# Fitting an antibody to a stress-response A/B barrel protein

How can one binding surface suit both a helical stretch rich in acids and lysines and a neighbouring loop of small, nonpolar residues? Charged groups need partners to make up for the water they lose, while nonpolar surfaces need a close fit. That is the problem posed by this site on a stress-response A/B barrel domain-containing protein from Mycosphaerellales.

Target sequence: MPIQRSTCFKLKSPEDAQNMIDAYKTVEQTQQRVSVPLQRAETDSRTYTESEHSTQDGKPYILSVRAHRTLDDPRSQGYNFIANTTFANMEDVKYYDEHCEAHQKLKVFAKDKVAGPPLVLHVET

Starting antibody Fv: VH: QVQLVQSGAEVKKPGSSVKVSCKASGYNLKAYAIHWVRQAPGQGLEWMGEIYALKGGGDYNQRFKGRVTITADESTSTAYMELSSLRSEDTAVYYCARDLSSDSWTIGIWGQGTLVTVSS VL: DIVMTQTPLSLSVTPGQPASISCRSSQSVDLSPGYSLLHWYLQKPGQSPQLLIYEGSYRASGVPDRFSGSGSGTDFTLKISRVEAEDVGVYYCMQSLEDPYTFGQGTKLEIK

Here is the predicted structure of the unmutated complex.
Amino acid sequence: MPIQRSTCFKLKSPEDAQNMIDAYKTVEQTQQRVSVPLQRAETDSRTYTESEHSTQDGKPYILSVRAHRTLDDPRSQGYNFIANTTFANMEDVKYYDEHCEAHQKLKVFAKDKVAGPPLVLHVET
Amino acid sequence: QVQLVQSGAEVKKPGSSVKVSCKASGYNLKAYAIHWVRQAPGQGLEWMGEIYALKGGGDYNQRFKGRVTITADESTSTAYMELSSLRSEDTAVYYCARDLSSDSWTIGIWGQGTLVTVSS
Amino acid sequence: DIVMTQTPLSLSVTPGQPASISCRSSQSVDLSPGYSLLHWYLQKPGQSPQLLIYEGSYRASGVPDRFSGSGSGTDFTLKISRVEAEDVGVYYCMQSLEDPYTFGQGTKLEIK
């Protein structure tokens, strides 16, 4: 079952919304799933090659990425930006959070633009 | 399992510097901030700053600006905290710690601590 | 900086009895209504701090349900419904809404 994720931010400045939209477009364009060789290398480097899931074999895994500024509504509690991402399963969500370089770069870019941690919601569809 | 393992205790003279290491395992260092928190003997906890490995520099508590440098080396999965111009009141246990989850602003996982003693 | 003030600073409790620790911040630590960036840690003797309660009221993994957190805005409470010998240590509140992150002074819990 696909997983839909909504990530809601409180951006400090409305001017940052377009920069955040562009950052999520970069995530969509550059995201890929690659192997995580460090854990294997630590446990058994003599029985298999590190290239079992090489970076050259990485491929897109996020089904869709959409990001928008929100309309004004007092019930939004200051959340003014939303990213909607769709994954095939929770394993890909875990990869997005733990290993996805595109997502890691976005988080660093966003750090100075947000007034708090995001609200993150997942649903099965 | 997630672990943060710190370098061993150090004895330093006033005016010198110390660099404490924090080796991360069981997760991707790039995905989480690493925080540094210190505790003087018999005292409370004091946040010194943080780093995301990809950012290239740390964010610091202004109380320590000019004396603290926090860095990370992705290739070795190790974060570092360097404190310069040491004084006797810098005697403390220094902890590294990681956020609870990749999007949280909650310190969740702590290293074992490194005692730094500054004495003449 | 947001100043975190704990009361009491020391607490002596008979085993099996409840305990309550107050944490007050110099300004609201709520990101939004119902969402507080206020956390509680326990430091047992000779150990690193460990997370007990995060975001006001959520128990960290492995934390017994005799621990509960409540409060909002500037006033927060950690309660232990029945204190056990393993609960001995120093309890800290911490806010993470604004840099620098700041801790309360600590509350030492002892068994009498």

All structures and outcomes here are computed, and none has been confirmed by experiment. Numbering runs sequentially along each chain. Binder residues are marked heavy or light, and all others belong to the target. Each trial is compared with the incumbent, the best design so far.

## Heavy Ala31Gly and light Pro33Asn

What do these swaps do to affinity? They are predicted to lower it sharply, so the starting design stays.

Heavy Ala31, in CDR-H1, rests against target Glu98 and hydrogen-bonds through its backbone to Lys107. Light Pro33, in CDR-L1, lies against Gln77. The variant cannot be placed reliably on the target. Both swaps may loosen their loops, but their effects cannot be separated.

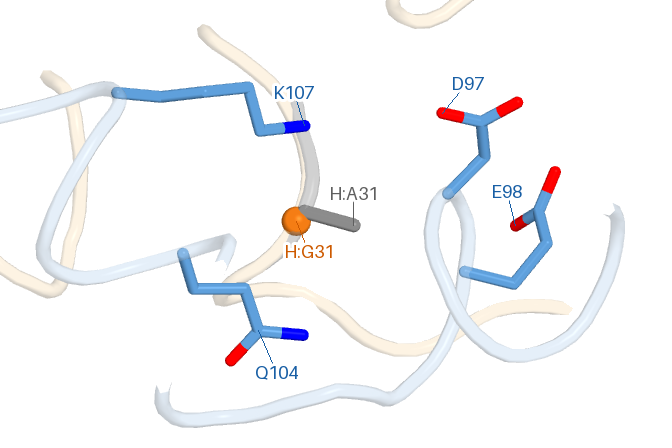
Heavy Ala31Gly overlaid on the earlier pose near target Glu98 and Lys107, with the old side chain gray, the new one orange and target residues blue. The close-ups each come from a single predicted structure, whose polar contacts are dashed; the description keeps to bonds found in a majority of the models.

## Heavy Tyr52Glu and light Pro33Leu

Could you say whether this pair favors binding? No, it is predicted to be strongly unfavorable and is dropped.

Heavy Tyr52, in CDR-H2, lies against target Lys111, and light Pro33 against Gln77. Glutamate could in principle pair with the lysine, yet no dependable binding arrangement emerges. Losing the aromatic surface beside lysine's hydrocarbon stem is one possible cause.

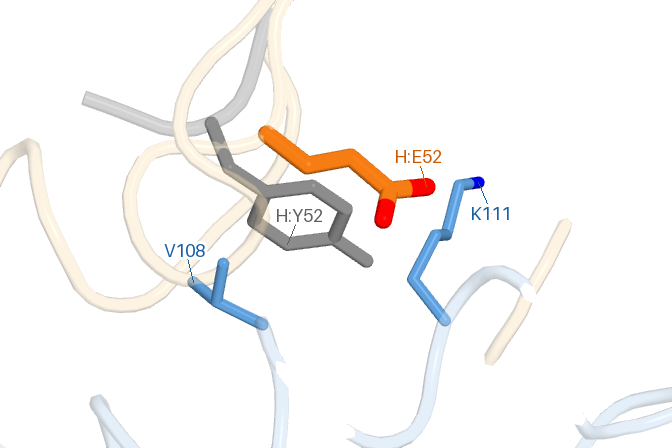
Heavy Tyr52Glu overlaid on the earlier pose beside target Val108 and Lys111.

## Heavy Ser101Asp and heavy Ser102Thr

How is binding expected to compare with the incumbent after these swaps? It is likely improved, and both are carried forward.

In CDR-H3, heavy Ser102 only grazes target Asp97 and Lys107, whereas threonine settles against Asp97, perhaps helped by its extra methyl group. Heavy position 101 has no consistent target contact as either serine or aspartate, though an indirect contribution remains possible.

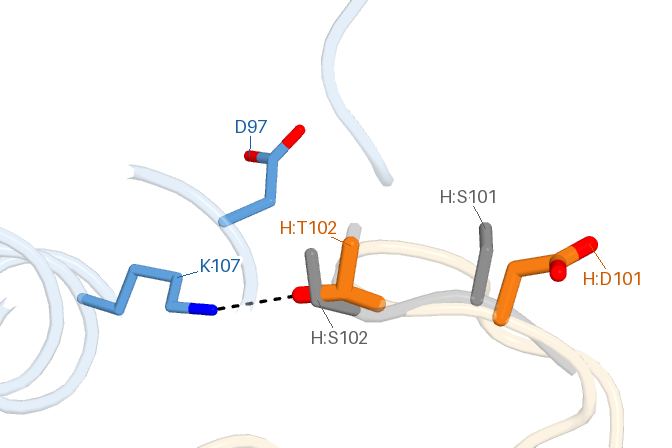
Heavy Ser102Thr and Ser101Asp with target Asp97 and Lys107.

## Light Pro33Ile and light Gly34Asn

What happens to affinity with these CDR-L1 swaps? It is predicted to rise, and both join the incumbent.

Light Pro33 now only brushes target Gln77. Isoleucine presses against that residue and adds a backbone hydrogen bond, and light Ser32 also comes into contact with it. Replacing proline frees a backbone NH and changes the loop's constraints, which may explain the fit. Light position 34 has no lasting contact before or after.

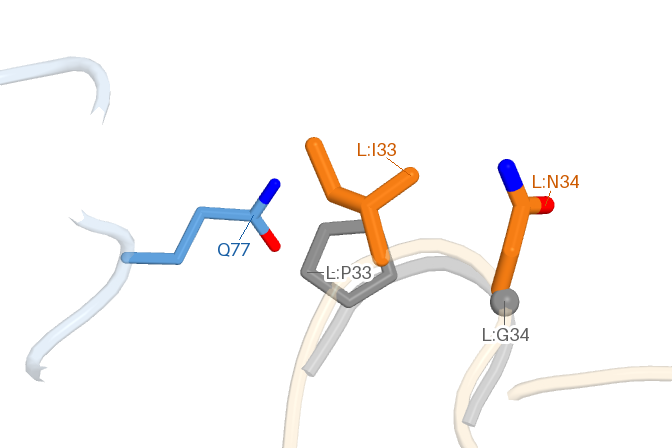
Light Pro33Ile and Gly34Asn with target Gln77.

## Heavy Trp105Val and light Tyr35Met

Is this change favorable for binding? No, the prediction is far worse, and the incumbent stands.

Heavy Trp105, in CDR-H3, covers target Ala115, Gly116 and Pro117, while light Tyr35 skims Tyr79 and Pro117. The variant yields no trustworthy complex. Valine is probably too small to cover the loop as an indole ring does, although the light swap may contribute.

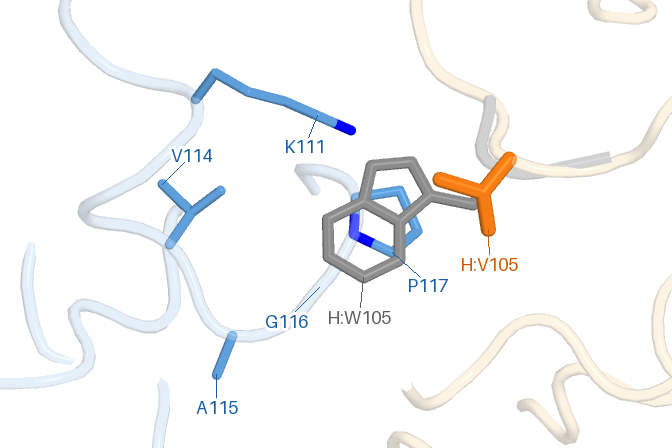
Heavy Trp105Val overlaid on the earlier pose near target Ala115, Gly116 and Pro117.

## Heavy Tyr52Glu and heavy Leu54Trp

What binding outcome should we expect from this pair? Binding is likely much impaired, so neither swap stays.

In the incumbent, heavy Tyr52 meets target Lys111 and heavy Leu54 fits against Gln104 and Lys105. The variant's placement is uncertain. This second setback with heavy Tyr52Glu suggests that an acid suits the position poorly, though tryptophan could also crowd the helix.

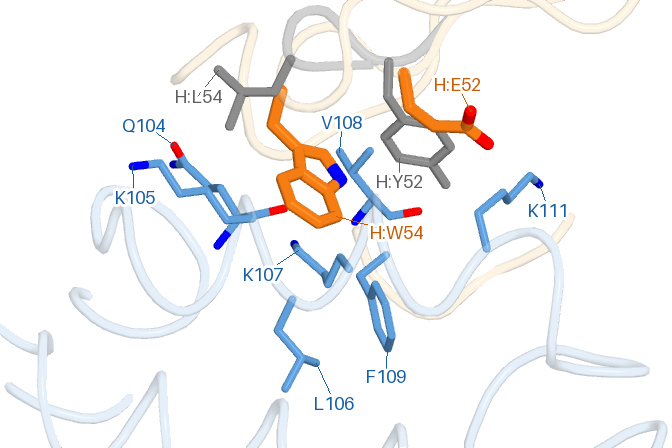
Heavy Leu54Trp and Tyr52Glu overlaid on the earlier pose along target Gln104, Lys105, Val108 and Lys111.

## Heavy Asn28Met and light Ser32Thr

How do these swaps affect affinity? They lower predicted affinity and are set aside.

Heavy Asn28, in CDR-H1, hydrogen-bonds to the backbone of target Glu98. Methionine cannot donate that bond and leans on His99 instead. Light position 32 touches Gln77 either way. Elsewhere, heavy Leu54 loses Lys105 and heavy Asp103 loses its salt bridge to Arg5, so the cost may be spread out.

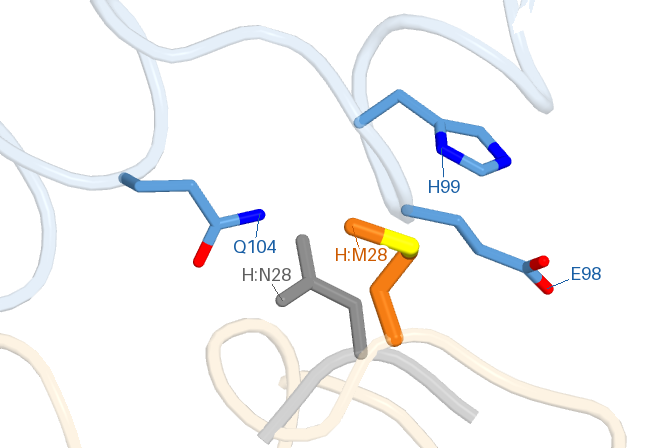
Heavy Asn28Met with target Glu98, His99 and Gln104.

## Heavy Lys30Tyr and heavy Lys55Ile

Would you call replacing these lysines favorable? No, it is computed to weaken binding, and both lysines remain.

In this incumbent, heavy Lys30 forms a salt bridge with target Glu101, whereas tyrosine merely grazes Gln104. Heavy position 55 contacts Val108 as either lysine or isoleucine. Heavy Tyr52 gains Val108 and heavy Trp105 gains Val114, but the lost charge pair plausibly outweighs that packing.

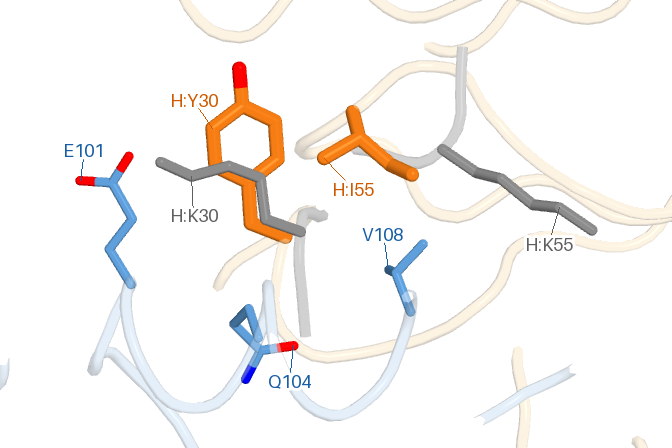
Heavy Lys55Ile and Lys30Tyr with target Glu101, Gln104 and Val108.

## Heavy Thr106Val and light Ser32Ala

Where should this variant stand against the incumbent? Its predicted binding is comparable, and the incumbent is kept.

Each swap removes a hydroxyl group. Heavy position 106 has no steady target contact in either form, and light Ala32 meets Gln77 as serine does. Heavy Trp105 picks up Val114 without evident benefit. Neither hydroxyl appears essential here.

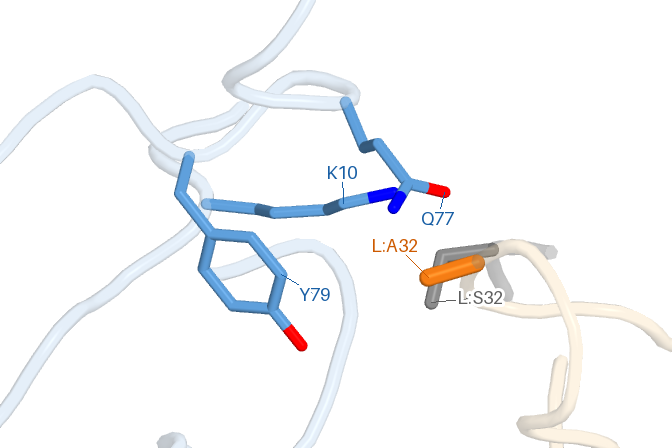
Light Ser32Ala with target Lys10, Gln77 and Tyr79.

## Heavy Asp103Thr and light Tyr35Arg

What does this pair do to affinity? It raises modelled affinity, and both swaps are carried forward.

Heavy Asp103 forms a salt bridge with target Arg5 but also sits near the like charge of Asp97. Threonine gives up both the attraction and the repulsion while staying against Pro118. Light Arg35 replaces tyrosine's glancing contacts with a hydrogen bond to the Pro118 backbone.

Nearby, heavy Thr102 gains a backbone hydrogen bond to Lys107, and heavy Trp105 reaches Val114. The benefit could come from relieved repulsion, the new contacts or both.

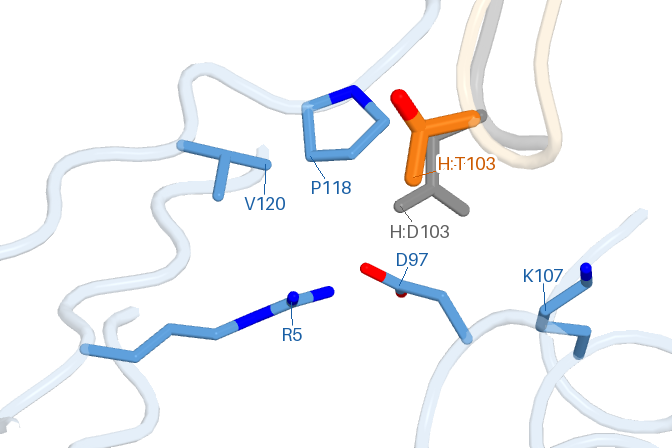
Heavy Asp103Thr with target Arg5, Asp97, Lys107 and Pro118.

## Heavy Ala31Val and heavy Thr102Ser

Are these swaps favorable for binding? No, they are predicted to be very harmful and are discarded.

Heavy Val31 touches target Glu98 and His99 but lacks alanine's backbone bond to Lys107. Heavy Asn28 and heavy Tyr32 both lose their hold on Glu98. Heavy Ser102 keeps its Lys107 bond and trades packing against Asp97 for a bond to that residue's backbone. The losses cluster in CDR-H1, suggesting that the branched valine displaces that loop.

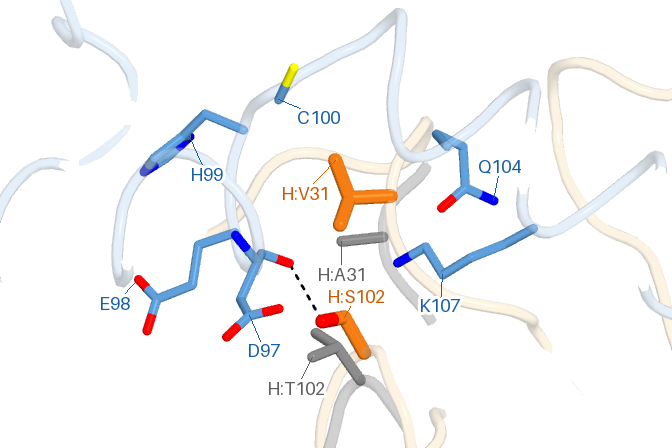
Heavy Ala31Val and Thr102Ser with target Asp97, Glu98, His99 and Lys107.

## Heavy Asn28His and heavy Glu50Tyr

What is the expected effect of this pair on binding? It is likely impaired, so the incumbent holds.

Heavy His28 touches and hydrogen-bonds to target His99, replacing asparagine's bond to the Glu98 backbone. Heavy Glu50, in CDR-H2, forms a salt bridge with Lys111, which tyrosine scarcely reaches. Heavy Tyr52 shifts from Lys111 to Val108, and heavy Tyr32 and heavy Lys55 lose packing. Leaving Lys111 without its acidic partner may be part of the cost.

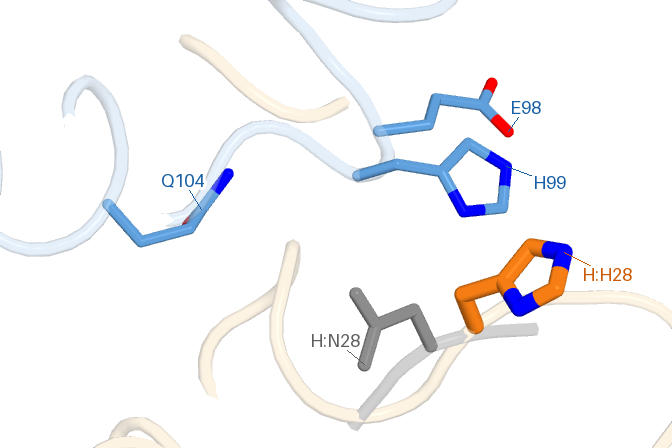
Heavy Asn28His with target Glu98, His99 and Gln104.

## Heavy Tyr32Arg and heavy Trp105Met

How does affinity respond to these swaps? It falls steeply in the prediction, and neither is kept.

Heavy Tyr32 both lies against and hydrogen-bonds to target Glu98, while heavy Trp105 spans Val114 through Pro117. Arginine offers a complementary charge and methionine is nonpolar, but no reliable complex results. Flexible chains may be poor substitutes for these rigid rings.

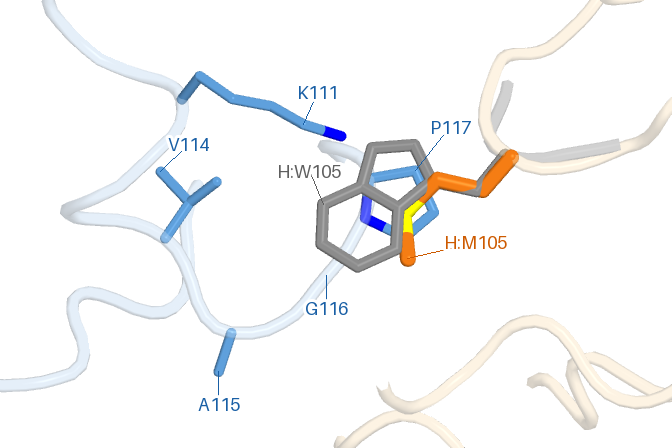
Heavy Trp105Met overlaid on the earlier pose near target Lys111 and Val114 through Pro117.

## Heavy Tyr32Arg and heavy Trp105Leu

Could you say whether this combination favors binding? No, predicted binding is again far weaker, and the incumbent remains.

The same contacts with target Glu98 and the nonpolar loop are at stake, and the variant has no convincing placement. Three aliphatic replacements for heavy Trp105 now point to a need for its broad ring. Each comes with another swap, however, and two share heavy Tyr32Arg.

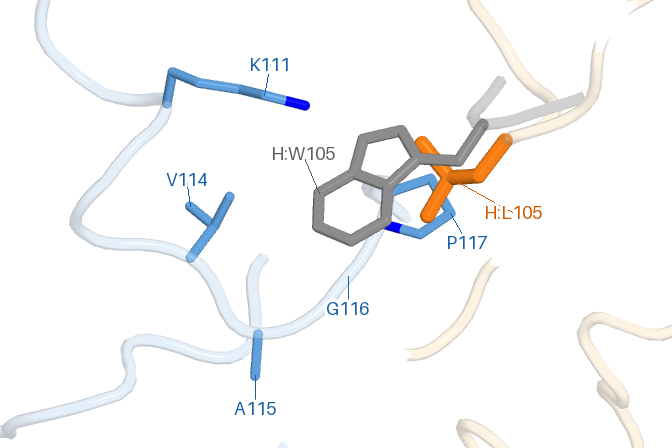
Heavy Trp105Leu overlaid on the earlier pose near target Lys111 and Val114 through Pro117.

## Heavy Thr102Ser and light Leu31Phe

How should binding compare after these swaps? It is expected to be about the same, so they are not adopted.

Heavy Ser102 keeps threonine's contacts and adds a hydrogen bond to target Asp97. Light Phe31 keeps leucine's contacts with Lys10, Gly116 and Pro117 and adds Ala115. Light Ser32 gains bonds to Lys10 and Tyr79, while light Ile33 loses its bond to Gln77, so gains and losses may cancel. Serine's tolerance here casts further suspicion on heavy Ala31Val in the earlier pairing.

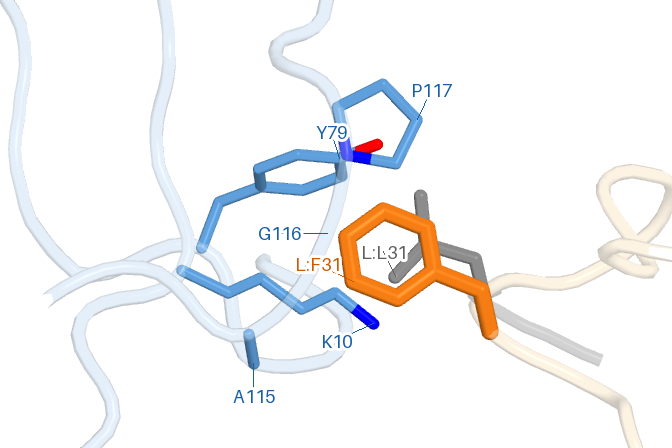
Light Leu31Phe with target Lys10, Tyr79 and Ala115 through Pro117.

## Heavy Tyr52Ile and heavy Ser104Trp

What do these swaps mean for affinity? They are predicted to lower it and are dropped.

Heavy Ile52 still meets target Lys111. Heavy Ser104 only brushes Pro117, whereas tryptophan lies against Lys107, Val108 and Lys111. The light chain gains some packing too, but heavy Ala31 loses its Lys107 bond and heavy Trp105 loses Ala115. The added bulk may shift the existing fit, or the tyrosine ring may be missed.

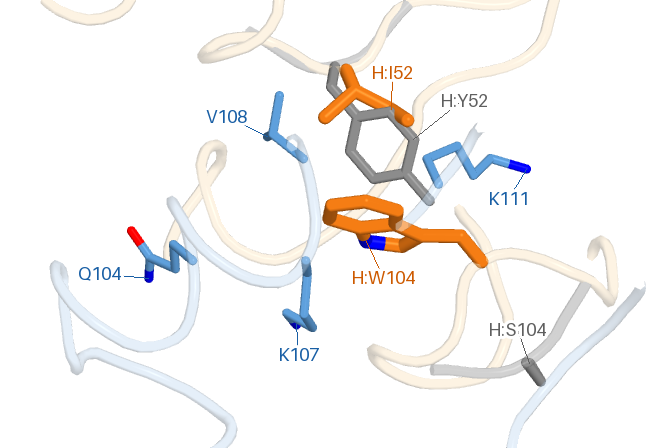
Heavy Ser104Trp and Tyr52Ile near target Lys107, Val108 and Lys111, with the old binder overlaid on the new pose.

## Heavy Asn28Leu and light Ile33Gln

Is this pair a favorable change? No, modelled binding weakens, and the incumbent stays.

Heavy Leu28 rests on target His99, giving up the bond to the Glu98 backbone as methionine and histidine do. Light Gln33 keeps the backbone bond to Gln77 but loses isoleucine's packing. Heavy Trp105 also loses Val114, and new packing by heavy Lys30 and light Arg35 apparently does not compensate.

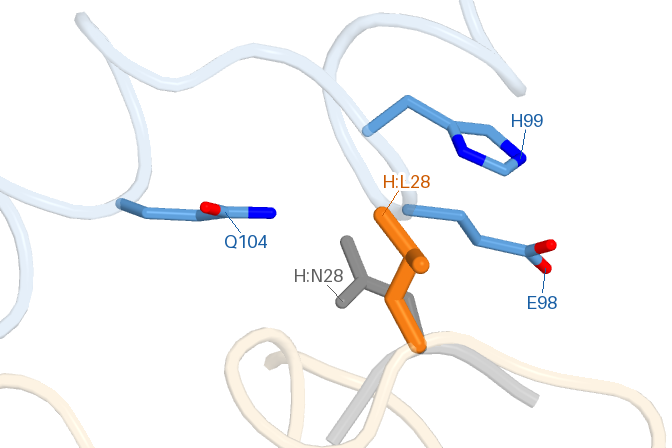
Heavy Asn28Leu with target Glu98, His99 and Gln104.

## What this target wants

The best design overall carries heavy Ser101Asp, Ser102Thr and Asp103Thr with light Pro33Ile, Gly34Asn and Tyr35Arg. It is predicted to bind far better than the start, with a confidently modelled interface.

Final sequence: VH: QVQLVQSGAEVKKPGSSVKVSCKASGYNLKAYAIHWVRQAPGQGLEWMGEIYALKGGGDYNQRFKGRVTITADESTSTAYMELSSLRSEDTAVYYCARDLDTTSWTIGIWGQGTLVTVSS VL: DIVMTQTPLSLSVTPGQPASISCRSSQSVDLSINRSLLHWYLQKPGQSPQLLIYEGSYRASGVPDRFSGSGSGTDFTLKISRVEAEDVGVYYCMQSLEDPYTFGQGTKLEIK

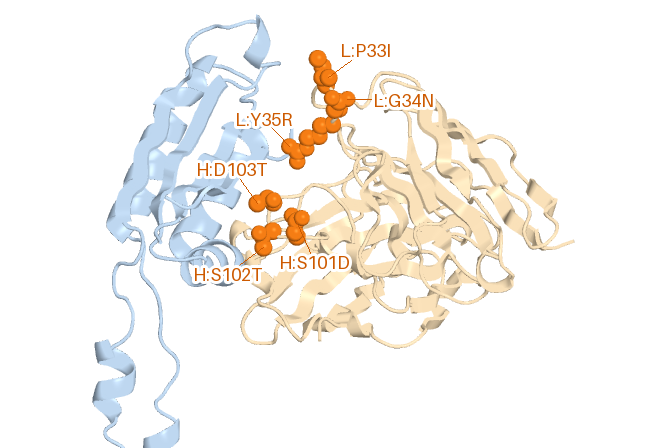
The whole final complex, with the target pale blue, the binder pale orange and side chains that differ from the start as orange spheres.

Because every trial pairs two swaps, preferences at single positions are inferences. Along the helical stretch, the predictions favor an amide at heavy Asn28, a small side chain at heavy Ala31 and a hydrogen-bonding ring at heavy Tyr32, all gathered around target Glu98. They also favor the acid of heavy Glu50 and the ring of heavy Tyr52 beside Lys111, and compact, neutral threonines at heavy 102 and 103 against Asp97 and Pro118.

Over the target's loops, they favor the broad ring of heavy Trp105 across Val114 through Pro117, with nonpolar support from light Leu31 and light Leu37. Light Ile33 suits Gln77, and light Arg35 supplies a hydrogen-bond donor for the Pro118 backbone.

The predictions argue against shrinking heavy Trp105, resizing heavy Ala31, placing an acid at heavy 52, adding tryptophans against the helix, or trading the hydrogen bonds to target Glu98 for packing elsewhere.